Client: What are the target and the starting design, and how do they fit together?

The target, a YCII-related domain-containing protein from Pseudomonadota: MRWVAIFEPMPQMHAIREQFEPAHLAYLRANQKEILLAGGLRENESAPFGGGLWVLAEMSKARAVELVEQDPYFIHSKRGYKLLQWGKALQEISVTL

The starting antibody Fv: VH: QVQLVQSGAEVKKPGSSVKVSCKASGGSFSKQPLSWVRQAPGQGLEWMGWILAFIGMTNYAQKFQGRVIITADESSNTAYMELNSLKSEDTAVYYCAKFGGPVSDDSGDHLLGALDIWGQGTMVTVSS VL: DIVLTQTPLSLPVSLGDQASISCRSSQSLVSSNGTTYLHWYLQKPGQSPKLLIYKASNRASGVPDRFSGSGSGTDFTLKISRVEAEDLGVYFCSQDIQSPPITFGAGTKLELK

Folding the sequences together gives this model.
Amino acid sequence: MRWVAIFEPMPQMHAIREQFEPAHLAYLRANQKEILLAGGLRENESAPFGGGLWVLAEMSKARAVELVEQDPYFIHSKRGYKLLQWGKALQEISVTL
Amino acid sequence: QVQLVQSGAEVKKPGSSVKVSCKASGGSFSKQPLSWVRQAPGQGLEWMGWILAFIGMTNYAQKFQGRVIITADESSNTAYMELNSLKSEDTAVYYCAKFGGPVSDDSGDHLLGALDIWGQGTMVTVSS
Amino acid sequence: DIVLTQTPLSLPVSLGDQASISCRSSQSLVSSNGTTYLHWYLQKPGQSPKLLIYKASNRASGVPDRFSGSGSGTDFTLKISRVEAEDLGVYFCSQDIQSPPITFGAGTKLELK
Repeated sequence: MRWVAIFEPMPQMHAIREQFEPAHLAYLRANQKEILLAGGLRENESAPFGGGLWVLAEMSKARAVELVEQDPYFIHSKRGYKLLQWGKALQEISVTL
Repeated sequence: QVQLVQSGAEVKKPGSSVKVSCKASGGSFSKQPLSWVRQAPGQGLEWMGWILAFIGMTNYAQKFQGRVIITADESSNTAYMELNSLKSEDTAVYYCAKFGGPVSDDSGDHLLGALDIWGQGTMVTVSS
Repeated sequence: DIVLTQTPLSLPVSLGDQASISCRSSQSLVSSNGTTYLHWYLQKPGQSPKLLIYKASNRASGVPDRFSGSGSGTDFTLKISRVEAEDLGVYFCSQDIQSPPITFGAGTKLELK
């Protein structure tokens, strides 16, 4: 079963993104076999991206924690997050986003 | 367990540069930051910067920005710290130190996150 | 940068004494998950620093249970229940909640009377 990481919004994330987004994207790309989907969350198109969501491959909770906490965004902000197990409802369907 | 072994002591003249190495043994650099920390004689600890070796990203303390270059060679499992334009105030022991990896304790699973493995230190003396 | 203030700077003891070392932070070291990013190191004479306590209260591997860390927010304490000869040296607190940079306290020298 896969994990989902849900990242808490925080006011200073704008400054963190401005400074560390290239490193964050390099991190995501380097780990794309394990971090299957990653994206920012915002309330609407006029709101800034404050939170984030990752879908992780099948792994141990310890590995999921390692992936989250090695992210440049986490290293520089210590932003809060939750790790929840996630079940894919339609196992036979592949999705390209 | 990973061990960090640093290059030997150096004596340098003001205005020159020094490059200290830090080789990991008993395993490779993990995907955690590797820091450089210095200590002048009789003084406290001063963080200089770190590298995330697998993506090549560095961050430096403002005091050293423009004078320090931290690099890593993944194939030799070795990190380097180069300090340029040396002054007598740069006389210190220079340590490499690595963030701890995953642990399971009373709080559950997490990264240790503190500097849990330190090199033996490299004395750099800057004198005319 | 986050400033860590250690008191006392020098702590003379007799072997077997209880010792207590304080570290105060200029800002909270607690994340929104409730994790505290305050760590303690011991540097014995002629040696590299060694991690004792991570995240305020967790003993590092091999650290005897006579060492305990406590505190929250901005005020932290390292206690040694019975000082032994191998405990002598300089104790540093450190934080990495706002990194970079990592910062350290000035140190507390634990020494014999």

Consultant: Structures and binding outcomes here are model predictions, so experiments could show something different. Numbering is sequential along each chain.

In VH, CDR-H2 lays hydrophobic side chains against helical target residues from Phe20 to Ala30, and against Ile75 and His76. CDR-H3 reaches the helix bearing Ala62, Glu66 and Glu69. VL gathers around the target loop containing Lys78 and Gly80.

Client: What do VH H110V and VL N33S do? His110 only grazes target Val65 and Glu69, while Asn33 rests on Gly80 and hydrogen-bonds to the Tyr81 backbone.

Consultant: Predicted binding is weaker, and no reliable pose emerges. Serine may be too short to reach that backbone, though the valine could also be responsible.

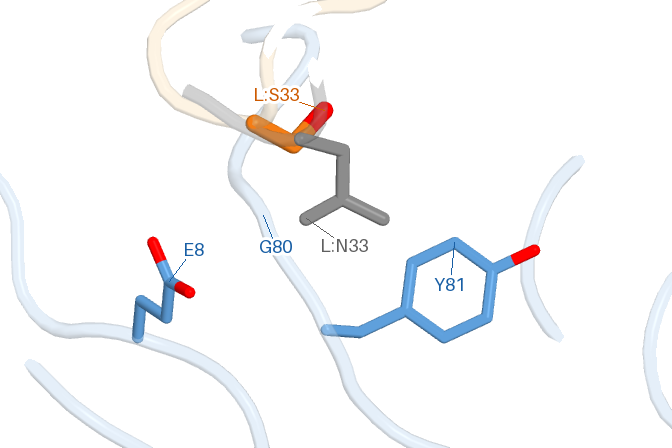
VL N33S near target Glu8, Gly80 and Tyr81, with the old side chain gray, the new one orange and target residues blue. Here and below, any dashes link polar atoms that lie close in one sampled model; the text counts only contacts that most of the models share.

Client: How about VH I55L with N59F? Ile55 lies against target Ala23 and Ala26, and Asn59 brushes Phe20 and His76.

Consultant: Computed binding is essentially unchanged, so the starting design stays. Leu55 meets target Ala26 and Tyr27, and Phe59 settles against Phe20 and His76, but VL Ile97 loses touch with Lys78. Gains and losses may cancel.

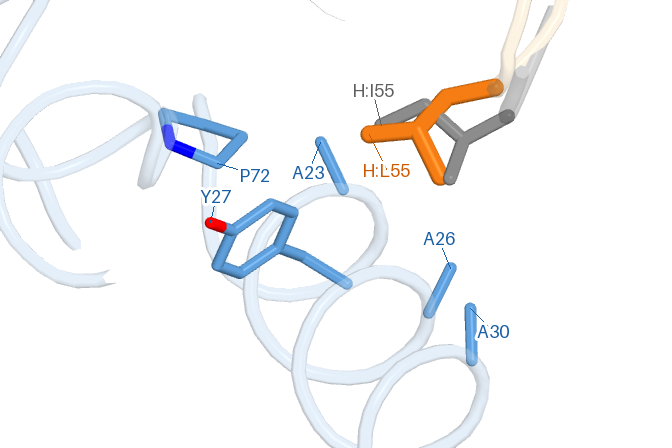
VH I55L with target Ala23, Ala26, Tyr27, Ala30 and Pro72.

Client: And VH L52I with L111F? Leu52 skims target Pro72 and Ile75. Leu111 leans on Glu66 and Glu69, and its backbone hydrogen-bonds to Glu69.

Consultant: The calculation disfavors this design and cannot place it confidently. A ring at 111 or earlier branching at 52 might fit poorly against the helices.

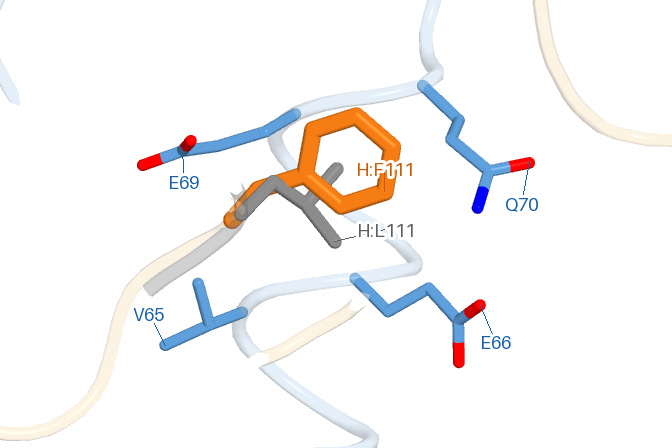
VH L111F beside target Val65, Glu66, Glu69 and Gln70.

Client: Suppose VH I55Y and L111S join VL Y37N. That changes the contacts with the target's alanines and glutamates, plus Tyr37's packing against Lys78.

Consultant: Computed binding goes down sharply, leaving no trustworthy pose. Serine and asparagine offer much less nonpolar surface, and tyrosine could crowd the alanines, but the effects cannot be separated.

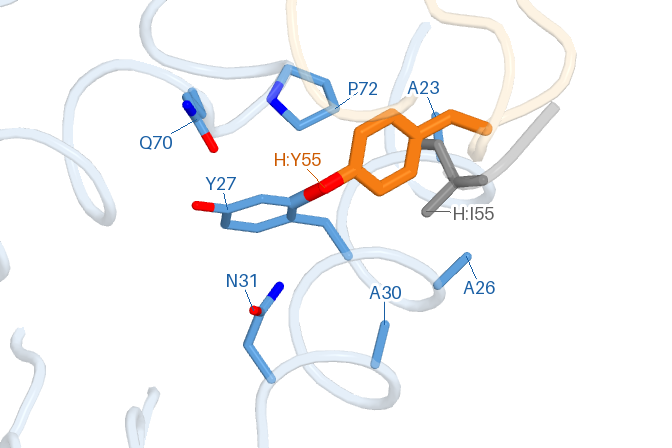
VH I55Y among target Ala23, Ala26, Tyr27, Ala30, Asn31, Gln70 and Pro72.

Client: What about VL S32T and D96I? Ser32 hydrogen-bonds to target Glu8 and the Gly80 backbone. Asp96 holds Lys78 through a salt bridge and a backbone hydrogen bond.

Consultant: Predicted binding is far weaker, with the placement uncertain. Isoleucine cannot pair with lysine's positive charge, a plausible cause, although threonine's extra methyl may also matter.

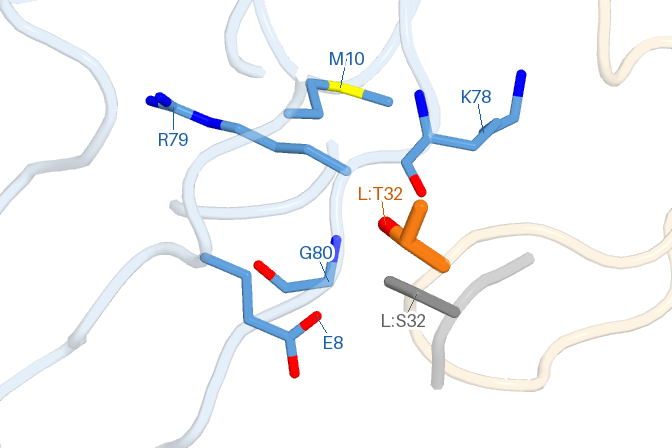
VL S32T laid onto the earlier design's pose, with target Glu8, Met10, Lys78, Arg79 and Gly80.

Client: Take VH N59I with VL Y37V. Asn59 has that light touch on target Phe20 and His76, and Tyr37 flanks Lys78.

Consultant: The pair is strongly disfavored by the calculation, and no dependable arrangement appears. An aromatic ring can cradle lysine's long side chain, which valine probably does poorly. The isoleucine's share is unknown.

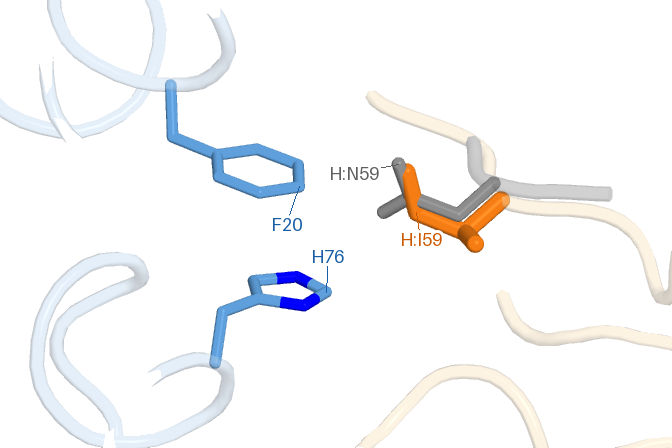
VH N59I near target Phe20 and His76.

Client: What happens with VH D109N and L111E? Asp109 sits against target Ala62, and Leu111 against Glu66 and Glu69.

Consultant: Computed binding drops steeply, without a convincing pose. A glutamate beside two target glutamates would probably be repelled. Still, designs with phenylalanine or serine at 111 also lose ground, so leucine's shape may matter too.

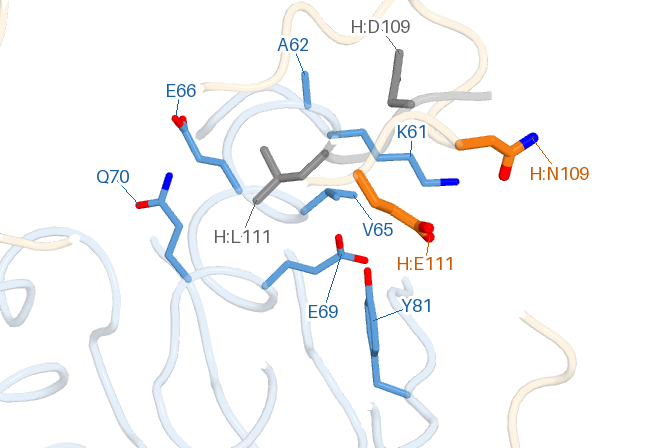
VH L111E and D109N with target Lys61, Ala62, Val65, Glu66, Glu69, Gln70 and Tyr81.

Client: And VH D109G with VL N33Q, again at the contacts with target Ala62 and with Gly80 and Tyr81?

Consultant: Predicted binding is weaker, and the pose is unresolved. Glycine may loosen CDR-H3. Designs with a shorter or a longer residue at VL 33 both suffer, hinting that asparagine's reach suits the site, though neither substitution comes alone.

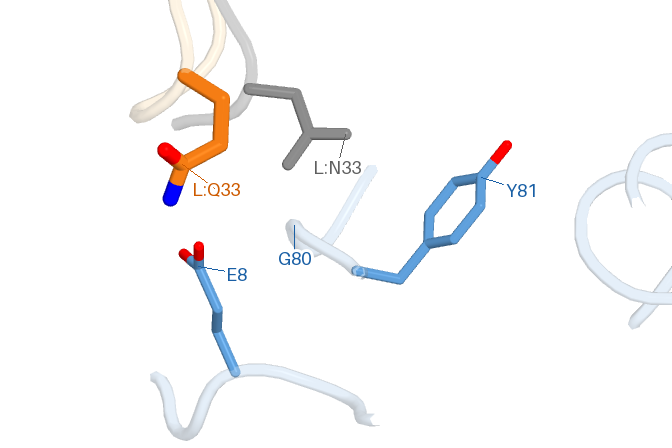
VL N33Q superimposed on the earlier design's pose, near target Glu8, Gly80 and Tyr81.

Client: How does VH I55L fare with VL D96S? Ile55 covers the target's alanines, and Asp96 pairs with Lys78.

Consultant: Computed binding goes down a long way, and no firm placement results. Leu55 appears in the earlier neutral design, so suspicion falls on Ser96, which, like isoleucine, lacks the negative charge.

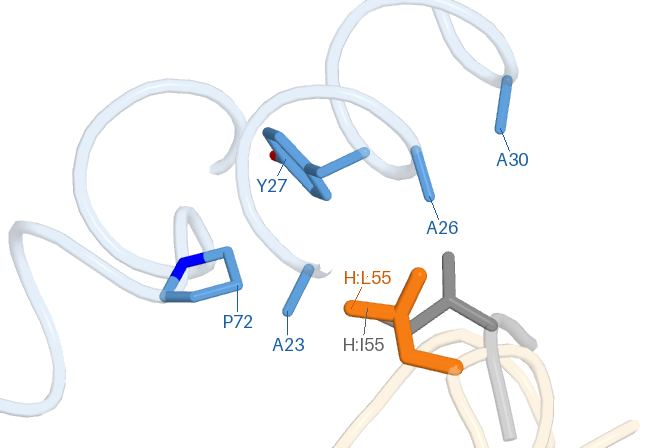
VH I55L alongside target Ala23, Ala26, Tyr27, Ala30 and Pro72.

Client: What of VL Y37W and I97L? Both original residues press against target Lys78.

Consultant: They are disfavored by the calculation, with no credible pose. Both keep similar chemistry, so the fit around the lysine may depend on exact shape.

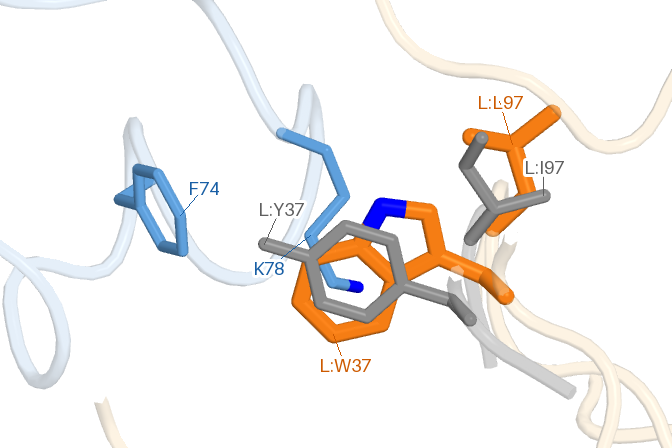
VL Y37W and I97L with target Phe74 and Lys78.

Client: Consider VH L52Y with VL S32G. Leu52 hardly reaches target Pro72 and Ile75, while Ser32 bonds to Glu8 and the Gly80 backbone.

Consultant: Predicted binding is stronger, making this the best design so far. Tyr52 packs against target Tyr27, Gln70, Pro72 and Ile75 and hydrogen-bonds to the Gln70 backbone, apparently filling space leucine leaves open. Gly32 trades serine's bonds for a backbone-to-backbone bond with Lys78. VH Ile55 also gains target Pro72, while VL Ser31 and Asn33 gain packing on Lys78 and Tyr81, respectively. Either substitution could be driving the improvement.

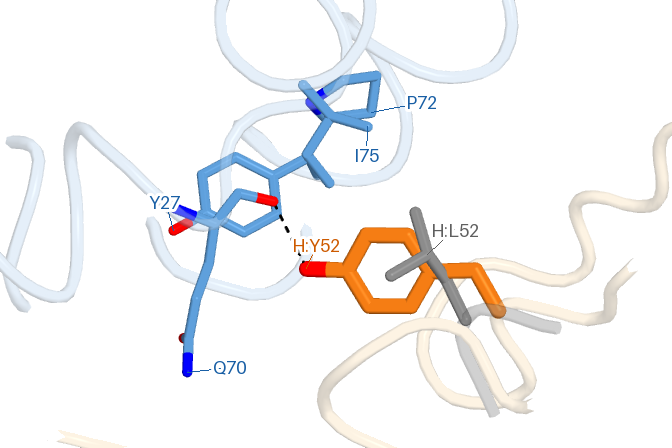
VH L52Y among target Tyr27, Gln70, Pro72 and Ile75.

Client: From that design, what do VL G32S and D96E do? Gly32 and Asp96 each now hold target Lys78 by a backbone hydrogen bond.

Consultant: Computed binding goes down, so neither is kept. Glu96 retains its backbone bond and adds a salt bridge to Lys78, but Ser32 only skirts the target. VL Asn33 loses its Gly80 packing and Tyr81 bond, and VH Pro33 leaves Ile75. Glycine may let CDR-L1 nestle closer in this setting.

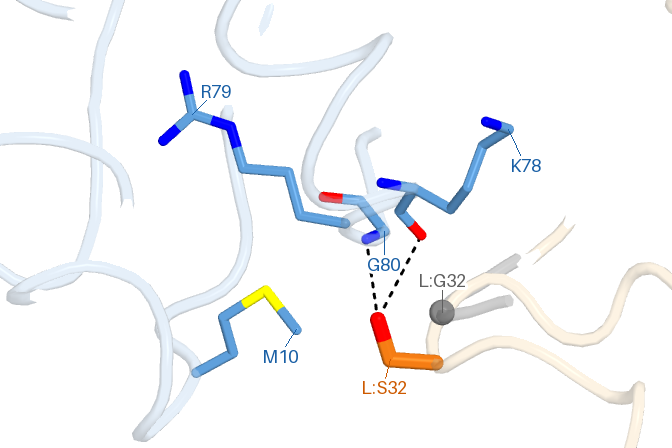
VL G32S near target Met10, Lys78, Arg79 and Gly80.

Client: How about VH P33R and D105E with VL S99E? Pro33 rests on target Ile75, Asp105 has no lasting contact, and Ser99's backbone bonds to His76.

Consultant: The calculation favors this design, and all three carry forward. Arg33 still packs on target Ile75, Glu105 makes a backbone-to-backbone bond with Ala62, and Glu99 is only loosely engaged. VH Met57 gains target Phe20 and Pro72, and His110 bonds to Glu69, while Tyr52 gives up Pro72, Ile75 and its Gln70 backbone bond. Better seating of CDR-H3 may help, but no single substitution can take the credit.

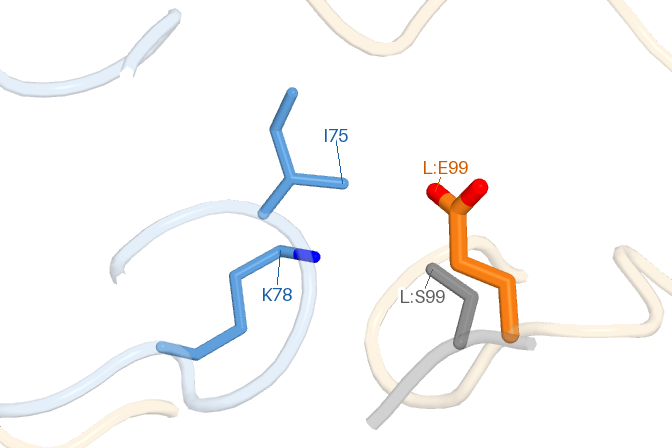
VL S99E beside target Ile75 and Lys78.

Client: What if that design takes VH Y52W and L112K? Tyr52 lies against target Tyr27 and Gln70, and Leu112 against Glu66 and Gln70.

Consultant: Predicted binding is weaker than for the best design so far, which stays. Trp52 keeps the same partners, but Lys112 finds no stable contact, despite the acidic helix. VH Leu111 picks up target Glu66, while Glu105 and His110 let go of Ala62 and Glu69. Leucine's packing probably helps hold CDR-H3 in place.

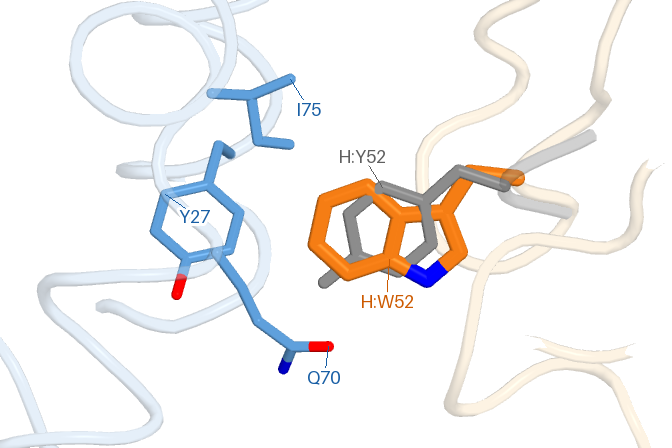
VH Y52W with target Tyr27, Gln70 and Ile75.

Client: And VH Q32H with VL D96E? Gln32 just brushes target Glu66, and Asp96 has its backbone bond to Lys78.

Consultant: Computed binding goes up, and both are kept. His32 hydrogen-bonds to target Glu66, and Glu96 adds a salt bridge to Lys78, although VL Gly32 loses its bond there. Glutamate's longer reach may help, but it also appears in a disfavored design, so its benefit is unproven.

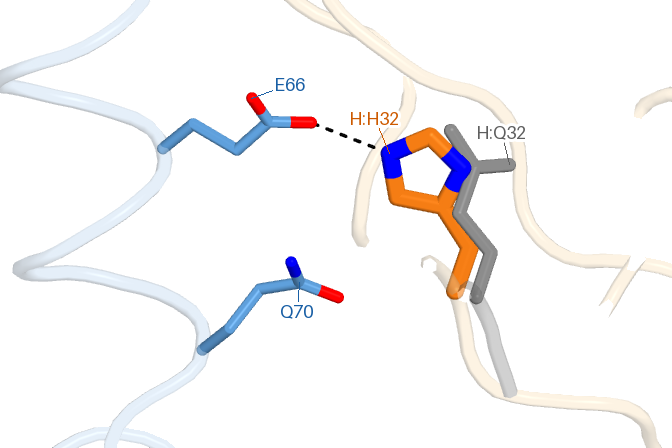
VH Q32H near target Glu66 and Gln70.

Client: Which design is best overall?

Consultant: That one, with VH Q32H, P33R, L52Y and D105E and VL S32G, D96E and S99E. Its predicted binding is far stronger than the starting design's, and its interface is modelled with confidence.

Its sequence: VH: QVQLVQSGAEVKKPGSSVKVSCKASGGSFSKHRLSWVRQAPGQGLEWMGWIYAFIGMTNYAQKFQGRVIITADESSNTAYMELNSLKSEDTAVYYCAKFGGPVSEDSGDHLLGALDIWGQGTMVTVSS VL: DIVLTQTPLSLPVSLGDQASISCRSSQSLVSGNGTTYLHWYLQKPGQSPKLLIYKASNRASGVPDRFSGSGSGTDFTLKISRVEAEDLGVYFCSQEIQEPPITFGAGTKLELK

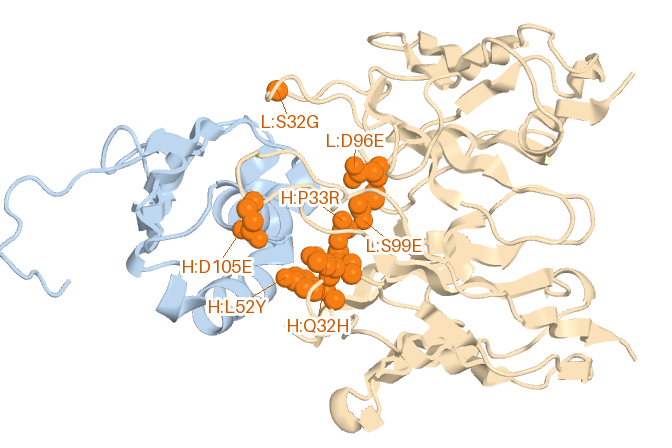
The whole final complex, with the target pale blue, the binder pale orange and side chains that differ from the start as orange spheres.

Client: So what does this target want from a binder?

Consultant: Around target Lys78, the predictions favor an acidic residue at VL 96 and tyrosine at VL 37, with glycine at VL 32 and asparagine at VL 33 beside the loop.

On the helical surface from target Phe20 to Asn31, and at Gln70 and Pro72, they favor aromatic and hydrophobic side chains: VH Tyr52, Phe54, Ile55 and Met57. VH Arg33 covers target Ile75.

Along the acidic helix, they favor hydrogen bonds from VH His32 and His110 to target Glu66 and Glu69, packing from VH Pro102 and Leu112, and backbone bonds from VH Glu105 to Ala62 and Lys31 to Gln70.

They suggest avoiding an uncharged VL 96, replacements for VL Tyr37, Asn33 or VH Leu111, and a charged residue at VH 111 or 112. Every substitution comes with others, so each preference is an inference.